The starting design is a 91-residue minibinder that lays its first and third helices, and a stretch of loop, against its target, a TIGR00725 family protein.

Target sequence: MAQIAVCGPSECTPEEAEAAREVGRLLAERGAVVLCGGYGGVMAAAAAGARAAGGIVVGILSGRDRTGANPHLTVAIPTGMGEARNAIIVRAADAVIVVGGSWGTLSELALARRGGTPVVTLGGWRVLDSSGRPVPGLLAAADPAEAVRLALAGRPDG

Starting design: GKKAKKRRKIIIFVVVKIILSVIFDRPVSSYDNEFEFKKKDGEDDEEEEEIFKKVNKIKKELEEIAEKDDEDEETDEEMQKLFEKLFSLLN

The two are predicted to dock like this:
């Protein structure tokens, strides 16, 4: 069973929320478990979409208790680690889908790629090297269905 | 019901894989078959074996709760608290 993290800004545009909701729905329909940071914005939208499709959502929270967790989590895990919990989120994932962009989201992207975890981007920031070329190792998707397909493509059968 | 029990077992498996992946700093896929603990002896394995025992004890408690035929908030909260206990091993 695939475990896919969905990351993105805690405050996002309606378009980002709709994309995240659709990603969550599609992941759940494909039998994947959705992982997220457990708070608002993209995290809440992806969780809502997954739960509407009967999926399992695991939230890995920055705080010491469940305060502030969005209402769509199946499981809420307080870590008390603050933003350091982002490393847990990406380690727990077979792949990471990034919807939109922010500094916090960029940190999750970077941690995932440094650890060898596949990253799919859906909108958001472009990461360029010093020559202005896109950094290698990011799989850009045009829409939620492609993002889910790319994230699941690296999975073992079964 | 039967669907609730299956769903709870999936959740337990997922959460246990996450905590093991974090504790041992290995990809989560390394624990797709956590039933196959290393059977070979070794001093290096004793601390790892102790961690696996702690995790497996909480996992067994979770599995016993998951076998209840109750689909209610009290059962879900009981499981939630055990998941929190499981992650306290990181402290």
């Amino acid at each position: 069973m695939a475990q896919i993290a969905v990351c993105g800004p805690s405050e996002c545009t309606p378009e980002e929320a709709e994309a995240a909701r659709e990603v969550g729905r599609l992941l759940a329909e494909r039998g994947a478990v959705v992982l997220c940071g457990g708070y608002g914005g993209v995290m809440a939208a992806a969780a809502a979409g997954a739960r509407a499709a009967g999926g399992i959502v695991v939230g890995i929270l920055s705080g010491r208790d469940r305060t502030g967790a969005n209402p769509h989590l199946t499981v809420a895990i307080p870590t008390g680690m603050g933003e350091a919990r982002n490393a847990i989120i990406v380690r727990a994932a077979d792949a990471v889908i990034v919807v939109g962009g922010s500094w916090g989201t960029l940190s999750e992207l970077a941690l995932a790629r440094r650890g060898g975890t596949p990253v799919v981007t859906l909108g958001g920031w472009r990461v360029l090297d010093s020559s202005g070329r896109p950094v290698p190792g990011l799989l850009a998707a045009a829409d939620p269905a492609e993002a889910v397909r790319l994230a699941l493509a690296g999975r073992p059968d079964g | 019901g039967k669907k609730a029990k299956k769903r709870r077992k999936i959740i337990i498996f997922v959460v246990v894989k996450i905590i093991l992946s974090v504790i041992f700093d290995r990809p989560v896929s390394s624990y797709d078959n956590e039933f196959e603990f290393k059977k070979k002896d070794g001093e290096d394995d004793e601390e790892e074996e102790e961690i696996f025992k702690k995790v497996n004890k909480i996992k067994k408690e979770l599995e016993e709760i998951a076998e209840k035929d109750d689909e209610d908030e009290e059962t879900d909260e009981e499981m939630q608290k055990l998941f929190e206990k499981l992650f306290s091993l990181l402290n």

All structures here are predicted, and each outcome reflects a model's rating of the interface rather than a measurement.

On binder helix 1, Ile10, Ile11, Val14, Val15, Ile18 and Val22 cover a largely nonpolar target surface that includes Val33, Ile56, Ile77, Ile88 and Ala92. The binder's Arg7 and Lys17 add hydrogen bonds, and its loop residue Asp25 pairs with target Arg91. Helix 3 sets Phe83 and Phe87 against target Val75 and Ile77, and gathers Glu77, Gln80 and Glu84 around target Arg66. All mutations are in the binder, and each mutant is made from and compared with the working design, the best so far.

Ser29→Asn/Phe87→Leu scores below the starting design. Asn29 gives up a marginal contact with target Asp94, while Leu87 keeps target Ile77 and adds Pro78. These contacts do not readily explain the drop.

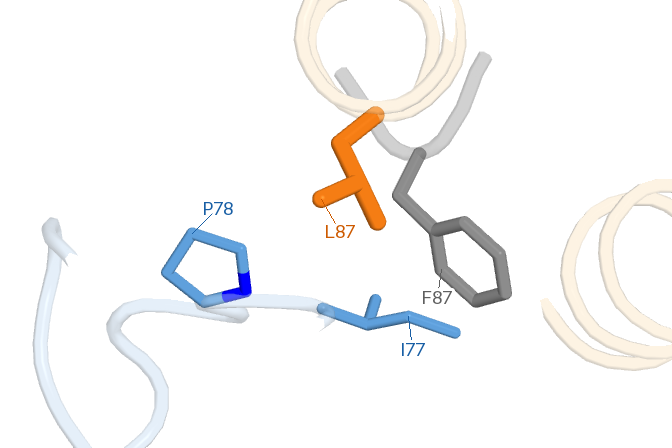
Phe87→Leu beside target Ile77 and Pro78, with the old side chain gray, the new one orange and target residues blue. Dashes in these pictures mark polar contacts in a single prediction; a bond that most other predictions lack is treated as absent in the text.

With Val28→Thr/Glu77→Ala/Glu84→Lys, computed binding goes down. Thr28 gains a hydrogen bond to target Asp94, and Lys84 finds the backbone of target Arg64, but the glutamates' salt bridges to target Arg66 are gone. Losing that charge pairing probably outweighs the new bonds.

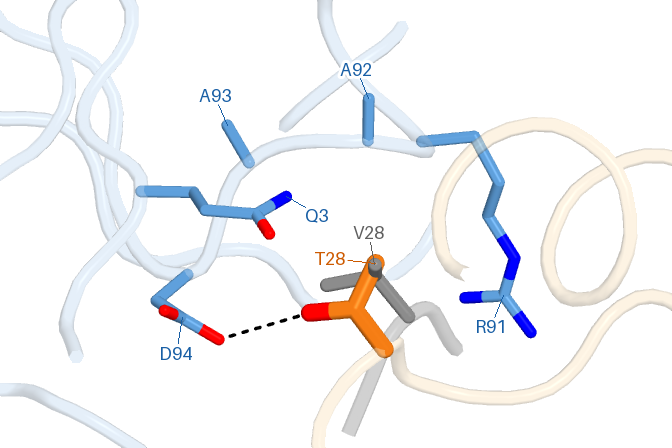
Val28→Thr near target Ala92, Ala93 and Asp94.

The mutant Arg7→Leu/Ile11→Leu/Ile18→Val scores below the working design. Leu7 still lies against target Ile56 but cannot donate arginine's hydrogen bonds to the backbone of target Gly54 and Gly55. Leu11 trades target Ile56 for Val75, and Val18 stays on target Ala92. The missing bonds are a plausible cause, though not an isolated one.

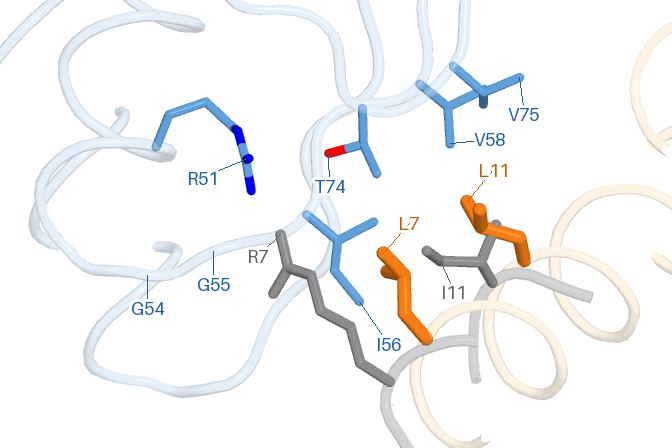
Arg7→Leu/Ile11→Leu with target Gly54, Gly55, Ile56, Thr74 and Val75.

Asp25→Ser/Gln80→Lys lowers computed binding. Ser25 cannot form the salt bridge to target Arg91, and Lys80 loses glutamine's hold on target Arg66 and the Ala76 backbone. The bridges from binder Glu77 and Glu84 also disappear, perhaps because the added positive charge unsettles the cluster.

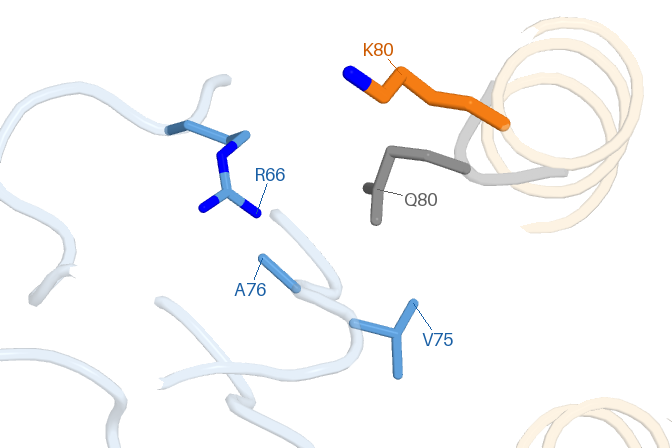
Gln80→Lys with target Arg66, Val75 and Ala76.

Val15→Ala/Ile18→Phe/Glu77→Ile scores far below the working design. The binder can no longer be placed reliably, so only the old contacts offer clues. Alanine may leave a gap over target Ile77, phenylalanine may crowd target Ala92, and isoleucine has no charge to offer target Arg66.

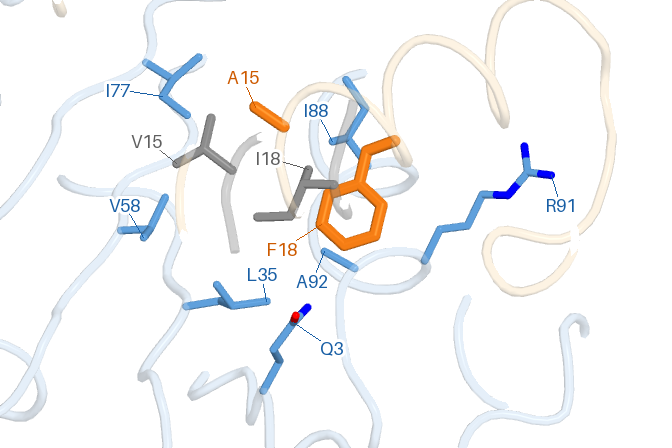
Val15→Ala/Ile18→Phe among target Val58, Ile77, Ile88 and Ala92.

For Glu77→Gln/Leu90→Met, computed binding goes down. Met90 only grazes target Ile88, as leucine does, while Gln77 loses the salt bridge to target Arg66. Glutamine is nearly the shape of glutamate, which suggests that the charge is what matters at this position.

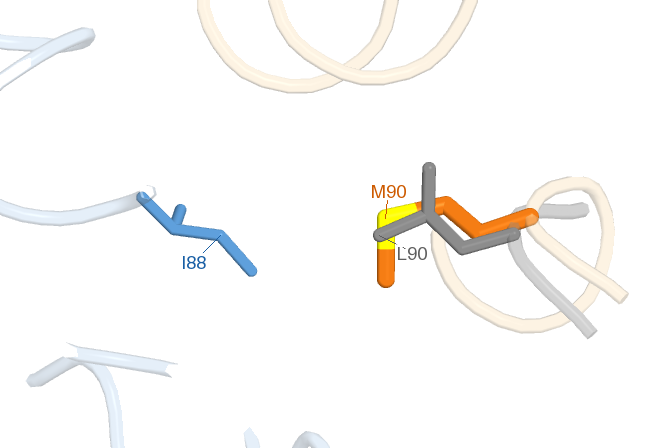
Leu90→Met beside target Ile88.

Val28→Arg/Phe87→Leu scores about level with the working design and is not kept. Arg28 leaves target Ala92 for a glancing contact with Arg91, and Leu87 again reaches target Pro78. Binder Val15 and Ile18 gain nonpolar contacts while Lys17 loses its hydrogen bond to target Gln3, so gains and losses may cancel.

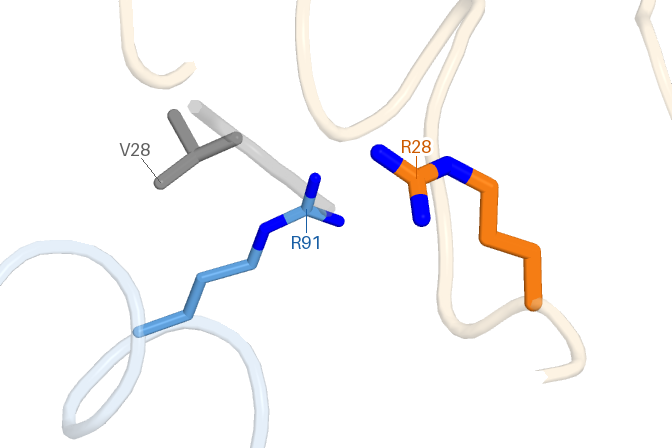
Val28→Arg near target Arg91, with the old binder laid onto the new pose.

Arg7→Leu/Ser29→Val/Glu84→Tyr sends computed binding sharply down. There is no trustworthy arrangement from which to read new contacts. The mutant lacks the side chains that bond to target Gly54 and Gly55 and, from position 84, to target Arg66, so both helices may be loosened at once.

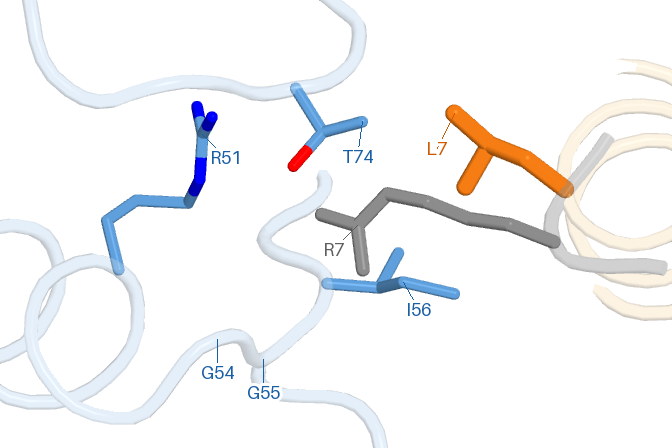
Arg7→Leu with target Arg51, Gly54, Gly55 and Ile56.

Arg26→Val/Val28→Pro/Asp32→Glu scores above the working design, and all three mutations are carried forward. Where Arg26 only brushes target Arg91, Val26 hydrogen-bonds to it through the binder's backbone. Pro28 extends valine's contact with target Ala92 to Ala93, and position 32 stays off the target. Removing a positive charge near an arginine and stiffening the loop with proline could both help, but their shares cannot be separated.

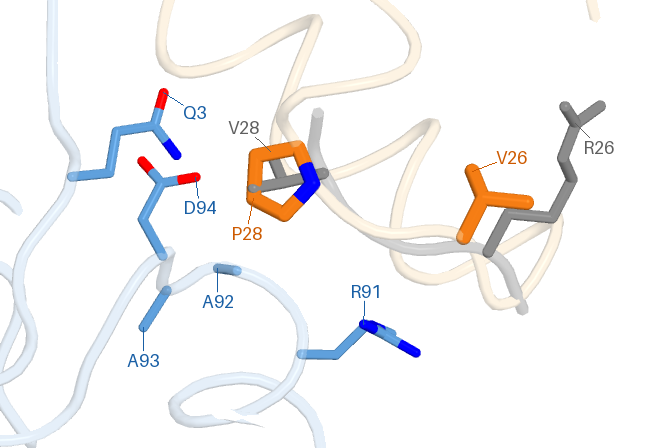
Arg26→Val/Val28→Pro against target Arg91, Ala92, Ala93 and Asp94.

With Arg7→Val/Ile18→Trp/Ser21→Lys, computed binding falls steeply, and the binder's placement becomes uncertain. Valine cannot make arginine's bonds to the target backbone, tryptophan may be too large over target Ala92, and lysine brings a like charge toward target Arg91. Any of these could contribute.

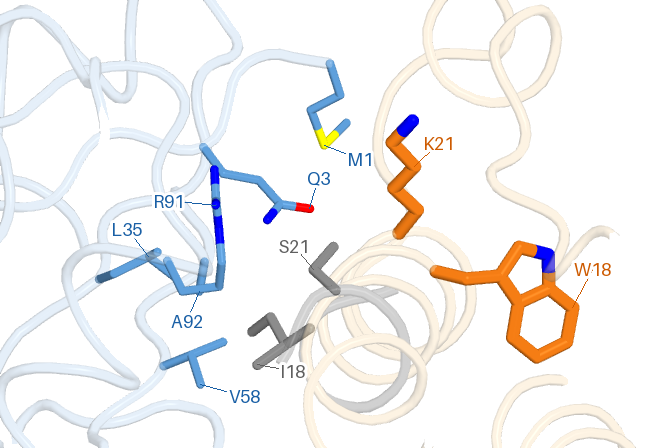
Ile18→Trp/Ser21→Lys near target Arg91 and Ala92, with the mutant laid onto the earlier design's pose.

With Lys17→Arg/Glu43→Asp, computed binding goes up, and this mutant becomes the working design. Arg17 keeps the hydrogen bond to target Gln3 and adds another to the backbone of target Met1, as its branched guanidinium group allows. Position 43 makes no lasting contact before or after, so Arg17 is the likelier contributor, although it is not tested alone.

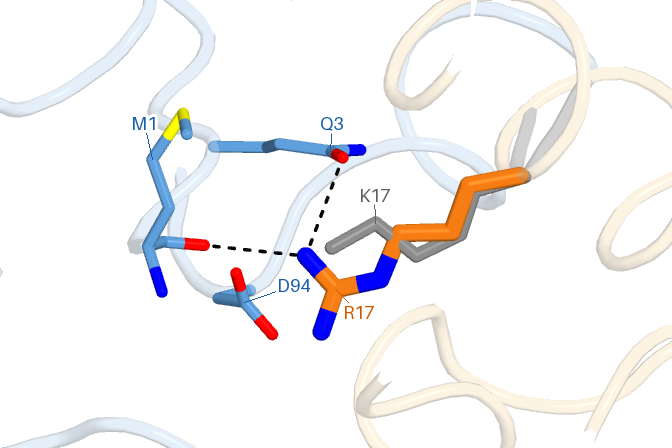
Lys17→Arg with target Met1, Gln3 and Asp94.

Val15→Leu/Lys40→Tyr leaves computed binding about unchanged and is not adopted. Leu15 meets target Ile77 instead of Val75, and position 40 remains clear of the target. Binder Arg7 exchanges its hydrogen bonds for contact with target Ile56 and Thr74, so losing those bonds is not always costly.

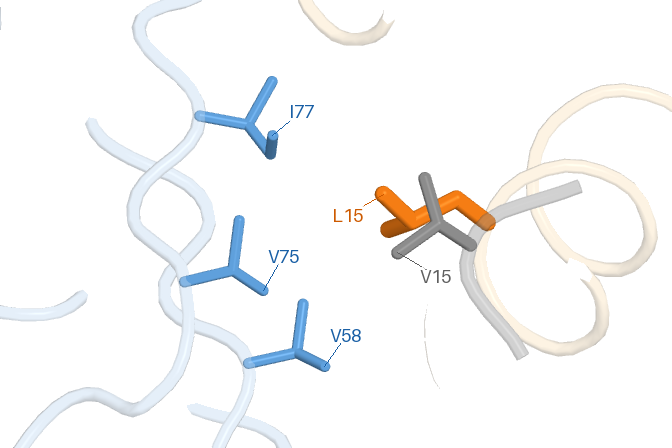
Val15→Leu among target Val58, Val75 and Ile77.

Ile10→Lys/Val14→Ile/Glu67→Asn scores about the same, and the working design stands. Lys10 retains contact with target Met1 and Ile56, presumably through the hydrocarbon part of its side chain. Ile14 keeps target Val33 and swaps Gln3 for Met1 and Ile56, while position 67 lies outside the interface.

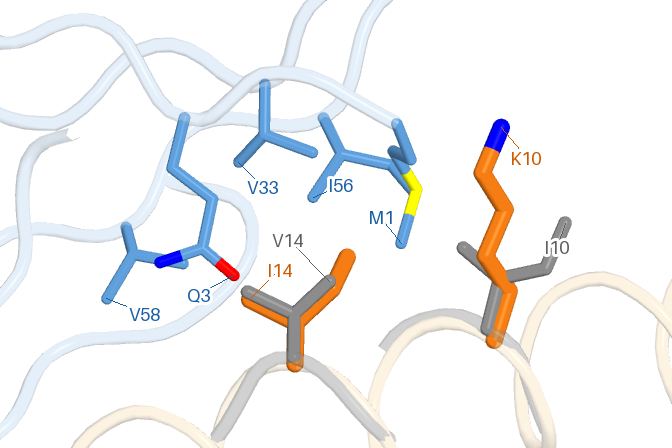
Ile10→Lys/Val14→Ile with target Met1, Gln3, Val33 and Ile56.

The mutant Lys9→Arg/Ser21→Thr scores far below the working design. The mutated residues' own contacts do not explain this: position 9 stays off the target, and position 21 still only skims target Arg91. Elsewhere, binder Arg17 loses its bond to target Met1, and Pro28 loses target Ala93 and Asp94, which hints at an indirect shift.

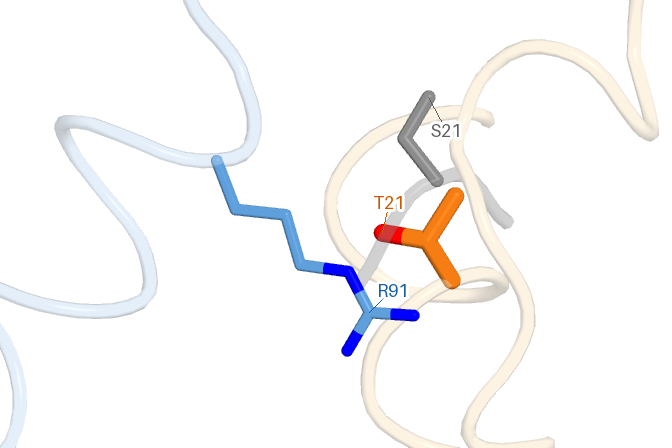
Ser21→Thr beside target Arg91.

Arg7→Thr/Ile11→Glu/Pro28→Asn brings computed binding down. Thr7 touches target Ile56 without arginine's hydrogen bonds, and Glu11 puts a charge against nonpolar target Ile56 and Val75. Asn28 hydrogen-bonds to target Asp94 and the Ala92 backbone, but binder Val26 loses its bond to target Arg91. The new polar contacts apparently fail to repay these costs.

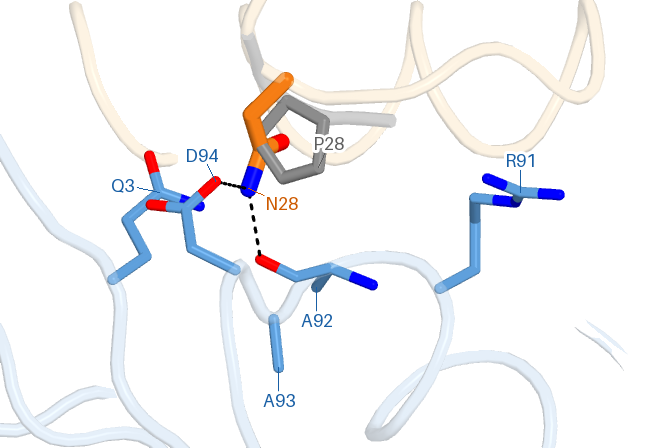
Pro28→Asn near target Arg91, Ala92, Ala93 and Asp94.

For Ile23→Val/Phe83→Gly, computed binding goes far down. Position 23 has no stable target contact in either form, whereas Gly83 removes the ring that covers target Val75. Glycine also tends to destabilize helices, making it the more likely cause.

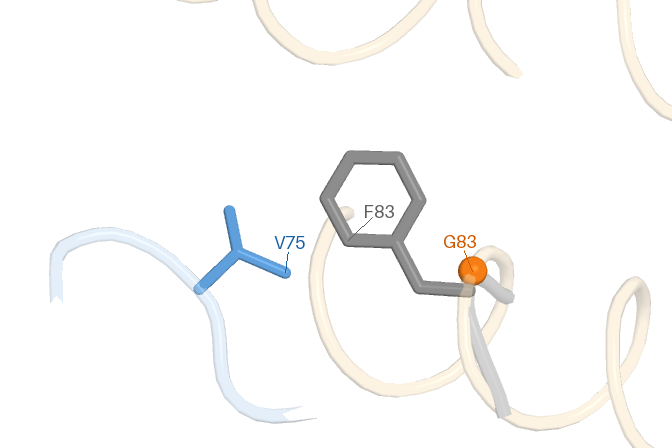
Phe83→Gly beside target Val75.

Asp25→Glu/Ser29→Met scores far below the working design. Glu25 keeps the charge yet loses the salt bridge to target Arg91, and binder Val22 and Val26 let go of that arginine too. Met29 loses serine's faint contacts with target Asp94 and Pro156. The loop may not accommodate one or both of these longer side chains.

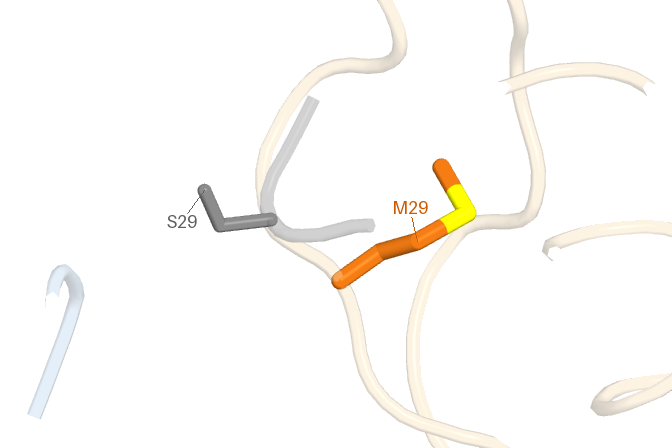
Ser29→Met, with the old binder laid onto the new pose and no target residue close enough to draw.

The best design overall combines Arg26→Val/Val28→Pro/Asp32→Glu with Lys17→Arg/Glu43→Asp. It scores above the starting design, and its interface is predicted with confidence.

Final design: GKKAKKRRKIIIFVVVRIILSVIFDVPPSSYENEFEFKKKDGDDDEEEEEIFKKVNKIKKELEEIAEKDDEDEETDEEMQKLFEKLFSLLN

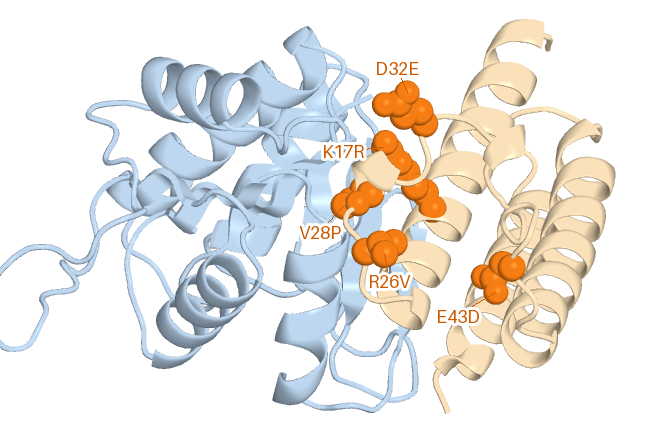
The final complex, with the target pale blue, the binder pale orange and side chains that differ from the start as orange spheres.

Against this target, the predictions favor a nonpolar core with well-placed polar partners around it, though every position is judged from combined mutations. Medium aliphatic side chains at binder positions 11, 14, 15, 18 and 22, together with Phe83 and a nonpolar residue at 87, cover the target from Val33 and Ile56 through Val75 and Ile77 to Ile88 and Ala92. Positions 10, 14 and 15 allow some variation. Arginines at binder positions 7 and 17 suit the target's accessible backbone. Target Arg66 is best met by binder Glu77, Gln80 and Glu84, and the target stretch from Arg91 to Asp94 by a loop with Asp25, Val26 and Pro28.

The predictions disfavor mutants that strip the acidic partners from those target arginines, put an aromatic ring at binder position 18, charge position 11 or reduce Phe83 to glycine. Even conservative changes at binder positions 21 and 25, beside target Arg91, appear in mutants with large losses of computed binding.